# Side-chain replacements in a minibinder against ribosomal protein eS24

A leucine in a loop of the target, touched by two binder helices at once, was the most distinctive residue of this site. The target was small ribosomal subunit protein eS24 from an unclassified Candidatus Bathyarchaeota archaeon, and its partner was an 86-residue minibinder. All structures and outcomes described here were computed, and none was measured in an experiment.

Target sequence: MKIEVIDKNYNKLLRRNEIRFRVIHNDTGGTPSRRRVREELARVLKEDVKNVFLIKLITKTGANLSIGTANIYENLNIAKEIEPDYIIARNLEEKKEEES

Starting design: GYSAEEKRVLELLDEVEALADSKQEEIAQKLIEAHIVAMDYRAAGKSIDKKINKRLLRIVKKHYKLATPKYAPYFKILLRMAKKLA

Backbone model:
């Protein structure tokens, strides 16, 4: 897969970079996993993957193309307060082990 | 006395109260910085004095009520964070 950054905007109110990107994928007939996309996006942007929060990843029907957004935080403690819990859980390796 | 971190939060709150209420972007920026200081302090196993946290909450509540639609989402986040600290 190849990642192309469409737009990078710094939000100084939330102390985060807001990223729009595309993923070009040809070899598996489907969208790469969110984990693989997050890891590759972190590599491309030279960021620590733990600071990268993948928000959306949408594949265009019949295309080898996906469009996504991510937030990259300067401070992980503030990221945990801003992002919804489901985004945090999805983007960190920890999963809730119990269901209530 | 207050720690360096507590003094920094107080300084930021003083700066917010010196700004005109209409300067919502600058107010929000200073309030998020105050929360970052407080959250990092808590992550290190410490807590900001209750009087300071109450002042922070009061200021955030004021500006949430005054927020225009453009800034209301930011002050809603700040309000949630201030309630967790209090």
């Amino acid at each position: 897969m190849k990642i192309e950054v469409i737009d990078k905007n710094y939000n100084k109110l939330l102390r985060r970079n807001e990223i729009r990107f595309r993923v070009i994928h040809n070899d598996t007939g489907g969208t790469p996993s969110r984990r693989r996309v997050r890891e590759e996006l972190a590599r491309v942007l030279k960021e620590d993957v733990k600071n990268v929060f993948l928000i959306k990843l949408i594949t265009k029907t019949g295309a080898n193309l996906s469009i996504g957004t991510a937030n990259i935080y300067e401070n992980l403690n503030i990221a945990k307060e801003i992002e919804p819990d489901y985004i945090i859980a999805r983007n960190l390796e920890e999963k809730k082990e119990e269901e209530s | 006395g207050y720690s360096a971190e507590e003094k920094r939060v107080l300084e930021l709150l003083d700066e917010v109260e010196a700004l005109a209420d209409s300067k919502q972007e600058e107010i929000a920026q200073k309030l998020i910085e105050a929360h970052i200081v407080a959250m990092d302090y808590r992550a290190a196993g410490k807590s900001i004095d209750k009087k300071i946290n109450k002042r922070l909450l009061r200021i955030v509540k004021k500006h949430y009520k005054l927020a225009t639609p453009k800034y209301a989402p930011y002050f809603k986040i700040l309000l949630r964070m201030a309630k967790k600290l209090a």

That leucine, L13, belonged to a target stretch running from N11 to R15. The rest of the site comprised loop residue N75 and helical residues N77, I78, E81 and I82. The binder faced both regions with helices 2 and 4. Each variant was made from, and compared with, the best design up to that point, called the working design.

## Y74L

The Y74L variant's predicted affinity was lower than that of the starting design. On binder helix 4, Y74 had rested against target L13 and L14, whereas the leucine variant could not be placed with confidence. Leucine is hydrophobic but lacks the broad face of a ring, so it may have covered these loop residues less well. Y74 stayed.

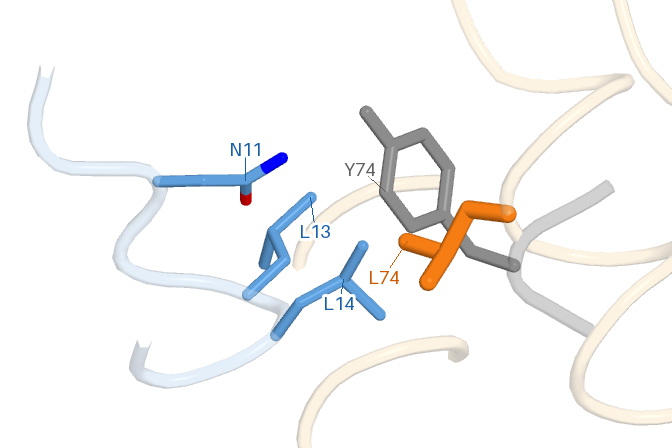
Y74L is shown with the old side chain in gray, the new one in orange, and target N11, L13 and L14 in blue. Each close-up shows one of several predicted models, with close polar atoms joined by dashes; the description keeps to bonds found in a majority of the models.

## Q29V

Following Q29V, the target was predicted to be bound far better. Q29, on binder helix 2, had touched target K12 and L13, while valine touched only K12. Elsewhere, binder I32 gained contact with target R15, and binder R42 lost its salt bridge to target E81. These shifts did not readily explain so large a gain. The variant became the working design.

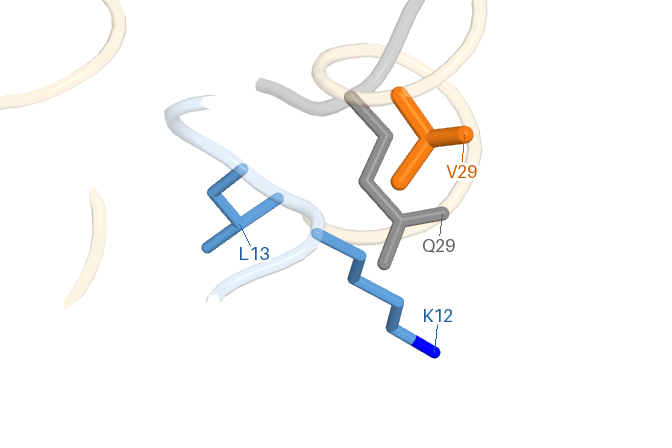
Q29V is shown beside target K12 and L13.

## V29D

Once V29D was in the sequence, computed affinity was about unchanged. Aspartate kept the contact with target K12 and added a salt bridge and a backbone hydrogen bond to R15, while binder E25 moved from target K12 to L13. The cost of stripping water from a carboxylate may have offset the new bonds. V29 was retained.

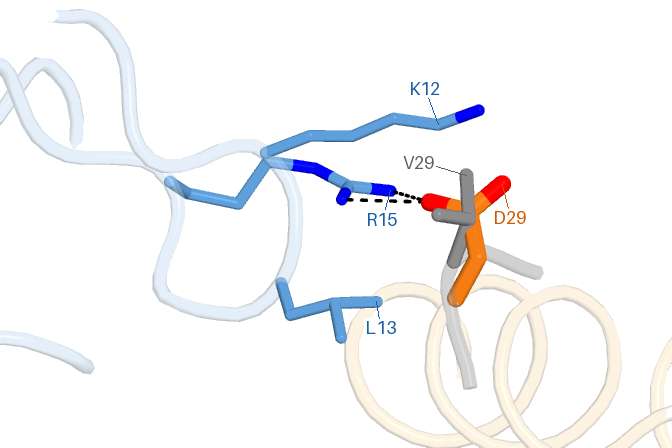
V29D is shown with target K12, L13 and R15.

## Y74N

The Y74N variant was dropped, as it was predicted to bind worse. Asparagine still reached target L13 but lost the contact that tyrosine had made with L14. Since a smaller nonpolar residue and a smaller polar one had both fallen short, the size and shape of the ring probably mattered here.

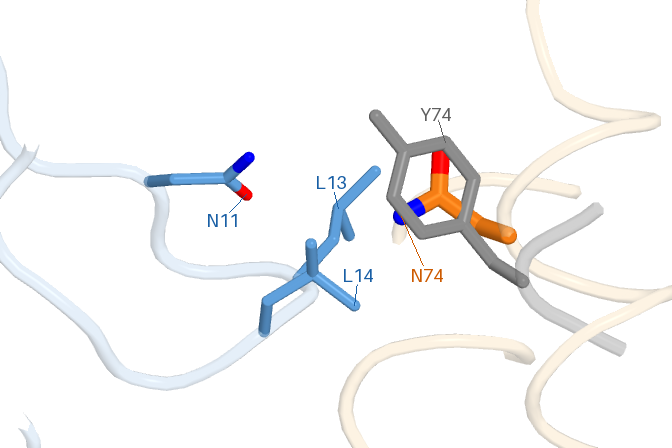
Y74N is shown with target N11, L13 and L14.

## I32F

The binder was altered by I32F, and its modelled grip loosened greatly. I32, on helix 2, had lain against target R15 and I78. Phenylalanine kept both and also reached L13, L14 and I82, while binder V29 gained contact with target L13. The added contacts did not explain the loss, although the ring may have been too bulky to settle comfortably between the two target regions. I32 stayed.

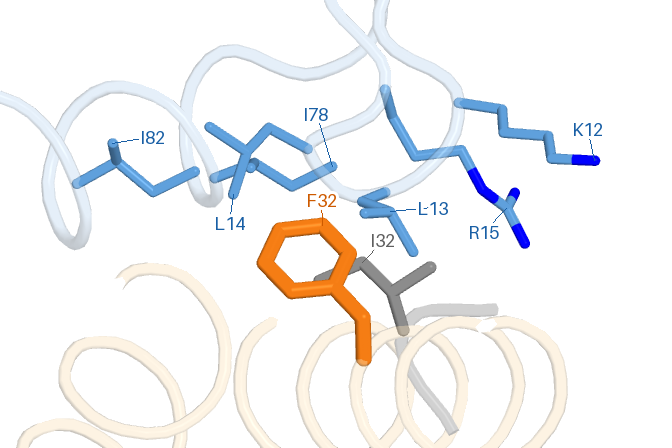
I32F is shown among target K12, L13, L14, R15, I78 and I82.

## K84H

The K84H variant's predicted affinity seemed about the same as the working design's. K84, on binder helix 4, had lain alongside target E81 and formed a salt bridge with it. Histidine offered a hydrogen bond instead, which suggested that either kind of polar pairing could serve at this position. K84 was kept.

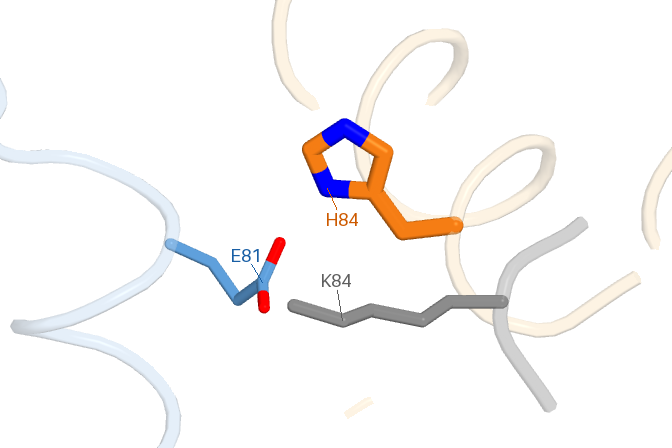
K84H is shown next to target E81.

## I32E

Following I32E, the target was expected to be bound far worse. Isoleucine had supplied a nonpolar surface to target R15 and I78, and with glutamate no reliable binding arrangement emerged. Although an arginine lay nearby, burying a charge beside target I78 was probably costly. Taken with I32F, this pointed to a need for moderate size as well as hydrophobicity, and I32 remained.

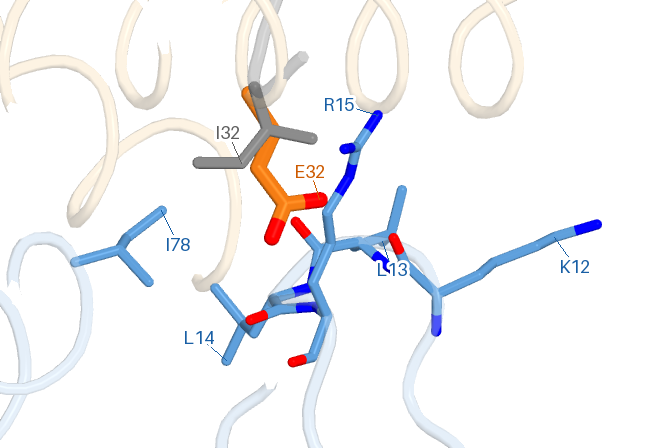
I32E is shown with target K12, L13, L14, R15 and I78.

## A28E

With A28E in the sequence, predicted affinity was far lower. A28, on binder helix 2, had only grazed target L13, and the glutamate variant's position on the target was uncertain. A long, charged side chain may have found neither room nor enough water beside that leucine. The lightness of alanine's contact had not made it free to replace, and it was kept.

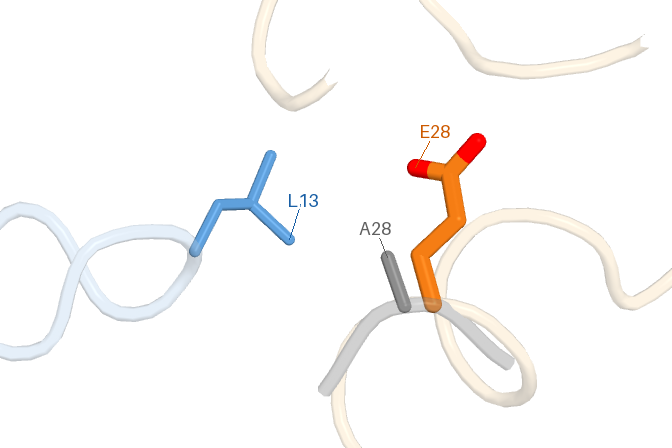
A28E is shown laid onto the earlier design's pose, near target L13.

## E33R

The E33R variant was set aside, with far worse predicted binding. E33, on binder helix 2, had formed a salt bridge with target R15, whereas the arginine variant yielded no dependable complex. Reversing the charge presumably exchanged an attraction for a repulsion between two arginines.

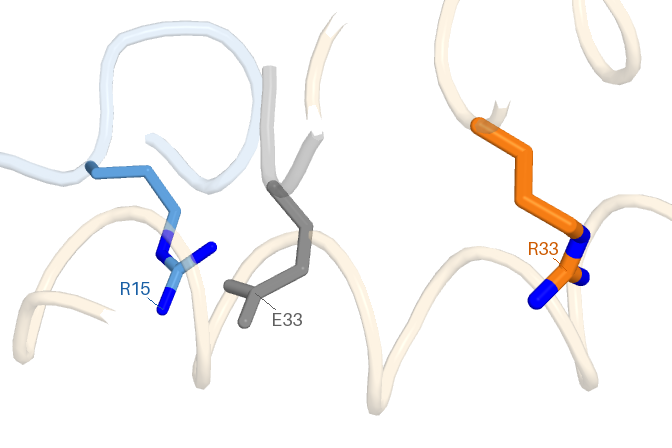
E33R is shown laid onto the earlier design's pose, beside target R15.

## D40N

The replacement D40N loosened the binder's modelled grip. D40, on helix 2, had hydrogen-bonded to target N75 and N77. Asparagine merely brushed them, and binder I32 lost its contact with target I78. Aspartate and asparagine are close in shape, but a carboxylate is the stronger hydrogen-bond acceptor, which may have suited the target's asparagines. D40 stayed.

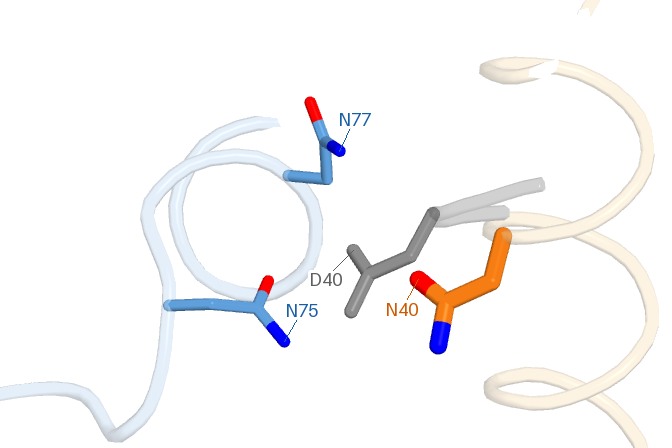
D40N is shown with target N75 and N77.

## M81E

Compared with the working design, the M81E variant had far lower computed affinity. Binder M81, on helix 4, had nestled against target I78, E81 and I82, and no trustworthy placement was found after its replacement. Glutamate probably did double harm, taking nonpolar cover from the isoleucines and bringing a negative charge close to the target's own E81. M81 was retained.

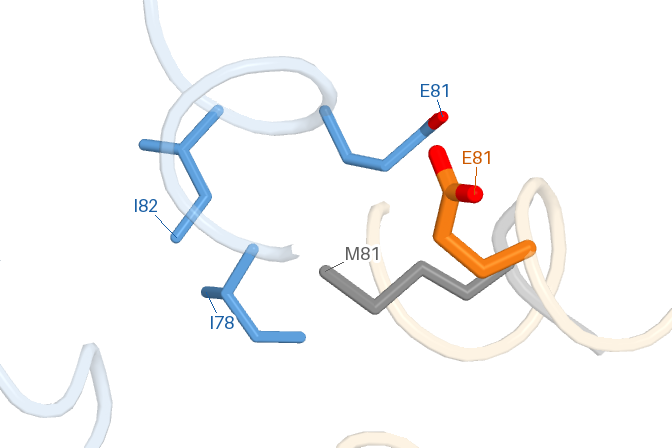
Binder M81E is shown laid onto the earlier design's pose, with target I78, E81 and I82.

## I77E

Following I77E, the target was predicted to be bound worse. Binder I77, on helix 4, had made glancing contact with target L14 and I82. Glutamate made similarly faint contact with target E81 and I82. The lost hydrophobic touch on L14 and the approach of like charges may both have contributed. The working design kept I77.

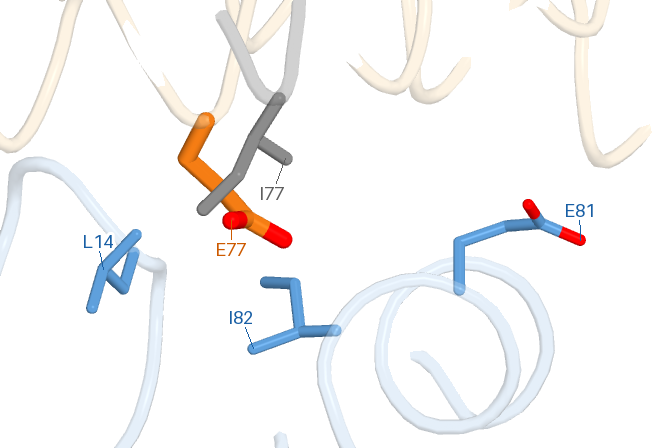
Binder I77E is shown with target L14, E81 and I82.

## M39F

Once M39F was in the sequence, predicted affinity was higher. Both methionine and phenylalanine, at this position on binder helix 2, leaned against target E81, so the contacts alone did not explain the gain. A flat, less flexible ring may have covered the nonpolar stem of that glutamate more effectively. F39 joined V29 in the working design.

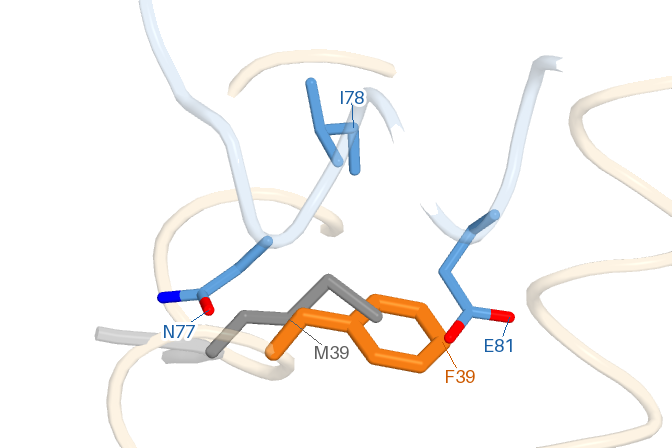
M39F is shown with target N77, I78 and E81.

## L78Y

The L78Y variant was a keeper, predicted to bind the target better. Binder L78, on helix 4, had made no lasting contact with the target. Tyrosine formed a hydrogen bond to the backbone of target L13, and binder A28 and I32 both settled against that leucine. The longer side chain, with its terminal hydroxyl, apparently reached the loop and helped to seat it against helix 2. The working design now carried V29, F39 and Y78.

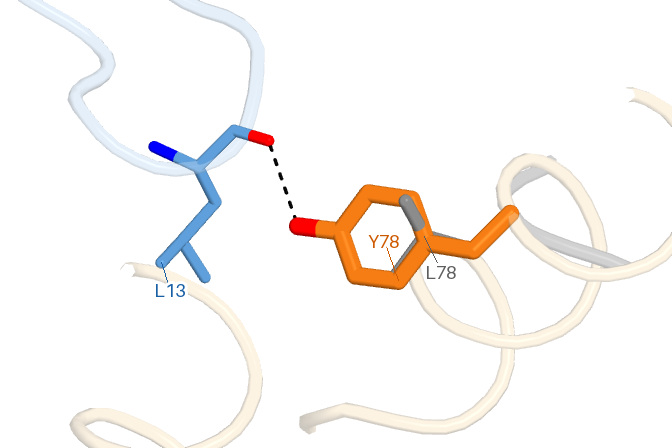
Binder L78Y is shown beside target L13.

## F39Y

The binder was altered by F39Y, and its modelled grip stayed about as it was. Tyrosine rested on target E81 as phenylalanine had, while binder Y74 lost a hydrogen bond to target N11. The ring seemed to be the useful feature, with no net benefit from a hydroxyl. F39 was kept.

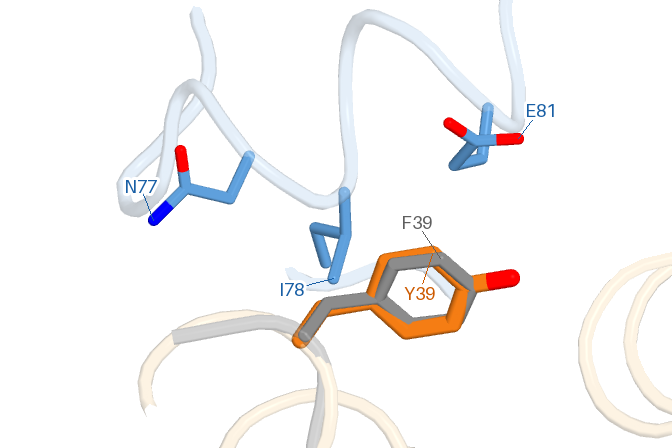
F39Y is shown with target N77, I78 and E81.

## V29Q

The V29Q variant's predicted affinity appeared about equal to the working design's. Glutamine, the starting residue, touched target K12 just as valine did. The large advantage of Q29V therefore did not reappear as a penalty when the replacement was reversed. F39 and Y78 had arrived in the meantime and may have made the interface less dependent on position 29, although the contacts did not settle this. V29 remained.

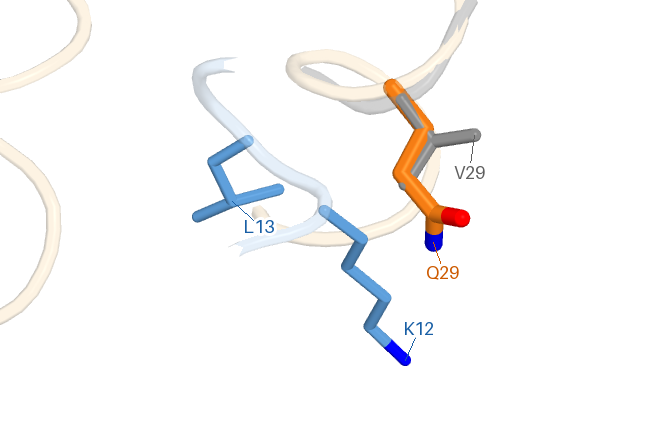
V29Q is shown with target K12 and L13.

## The final design

The best design overall carried Q29V, M39F and L78Y. It was predicted to bind far better than the starting design, and its interface was modelled with confidence.

Final sequence: GYSAEEKRVLELLDEVEALADSKQEEIAVKLIEAHIVAFDYRAAGKSIDKKINKRLLRIVKKHYKLATPKYAPYFKIYLRMAKKLA

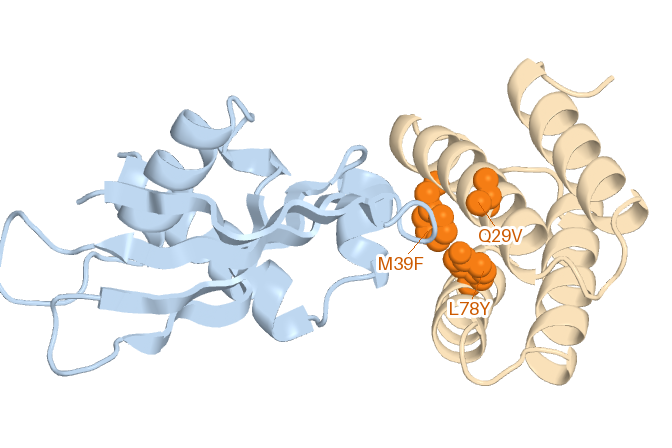
The whole final complex is shown with the target in pale blue, the binder in pale orange, and the side chains that differ from the start as orange spheres.

## What this target wanted from a binder

The predictions favored well-fitted nonpolar cover for target L13, L14 and I78. On the binder, this meant a small alanine at 28, a medium-sized isoleucine at 32, a tyrosine ring at 74 and methionine at 81, supported by isoleucine at 77. Binder I36 and Y71 also lay against this surface but were never varied. An aromatic ring at binder position 39 was favored against target E81.

Around that core, the predictions favored specific polar partners: binder E33 for target R15, binder D40 for target N75 and N77, and binder Y78 for the backbone of target L13. Binder R80, also unvaried, hydrogen-bonded to the backbone of target E81. Position 84 accepted lysine or histidine. At 29, aspartate matched valine, while glutamine did so only in the later design.

The replacements to avoid, according to the predictions, were glutamate at binder positions 28, 32, 77 or 81, a bulky ring at 32, a smaller side chain at 74, a positive charge at 33 and a neutral amide at 40.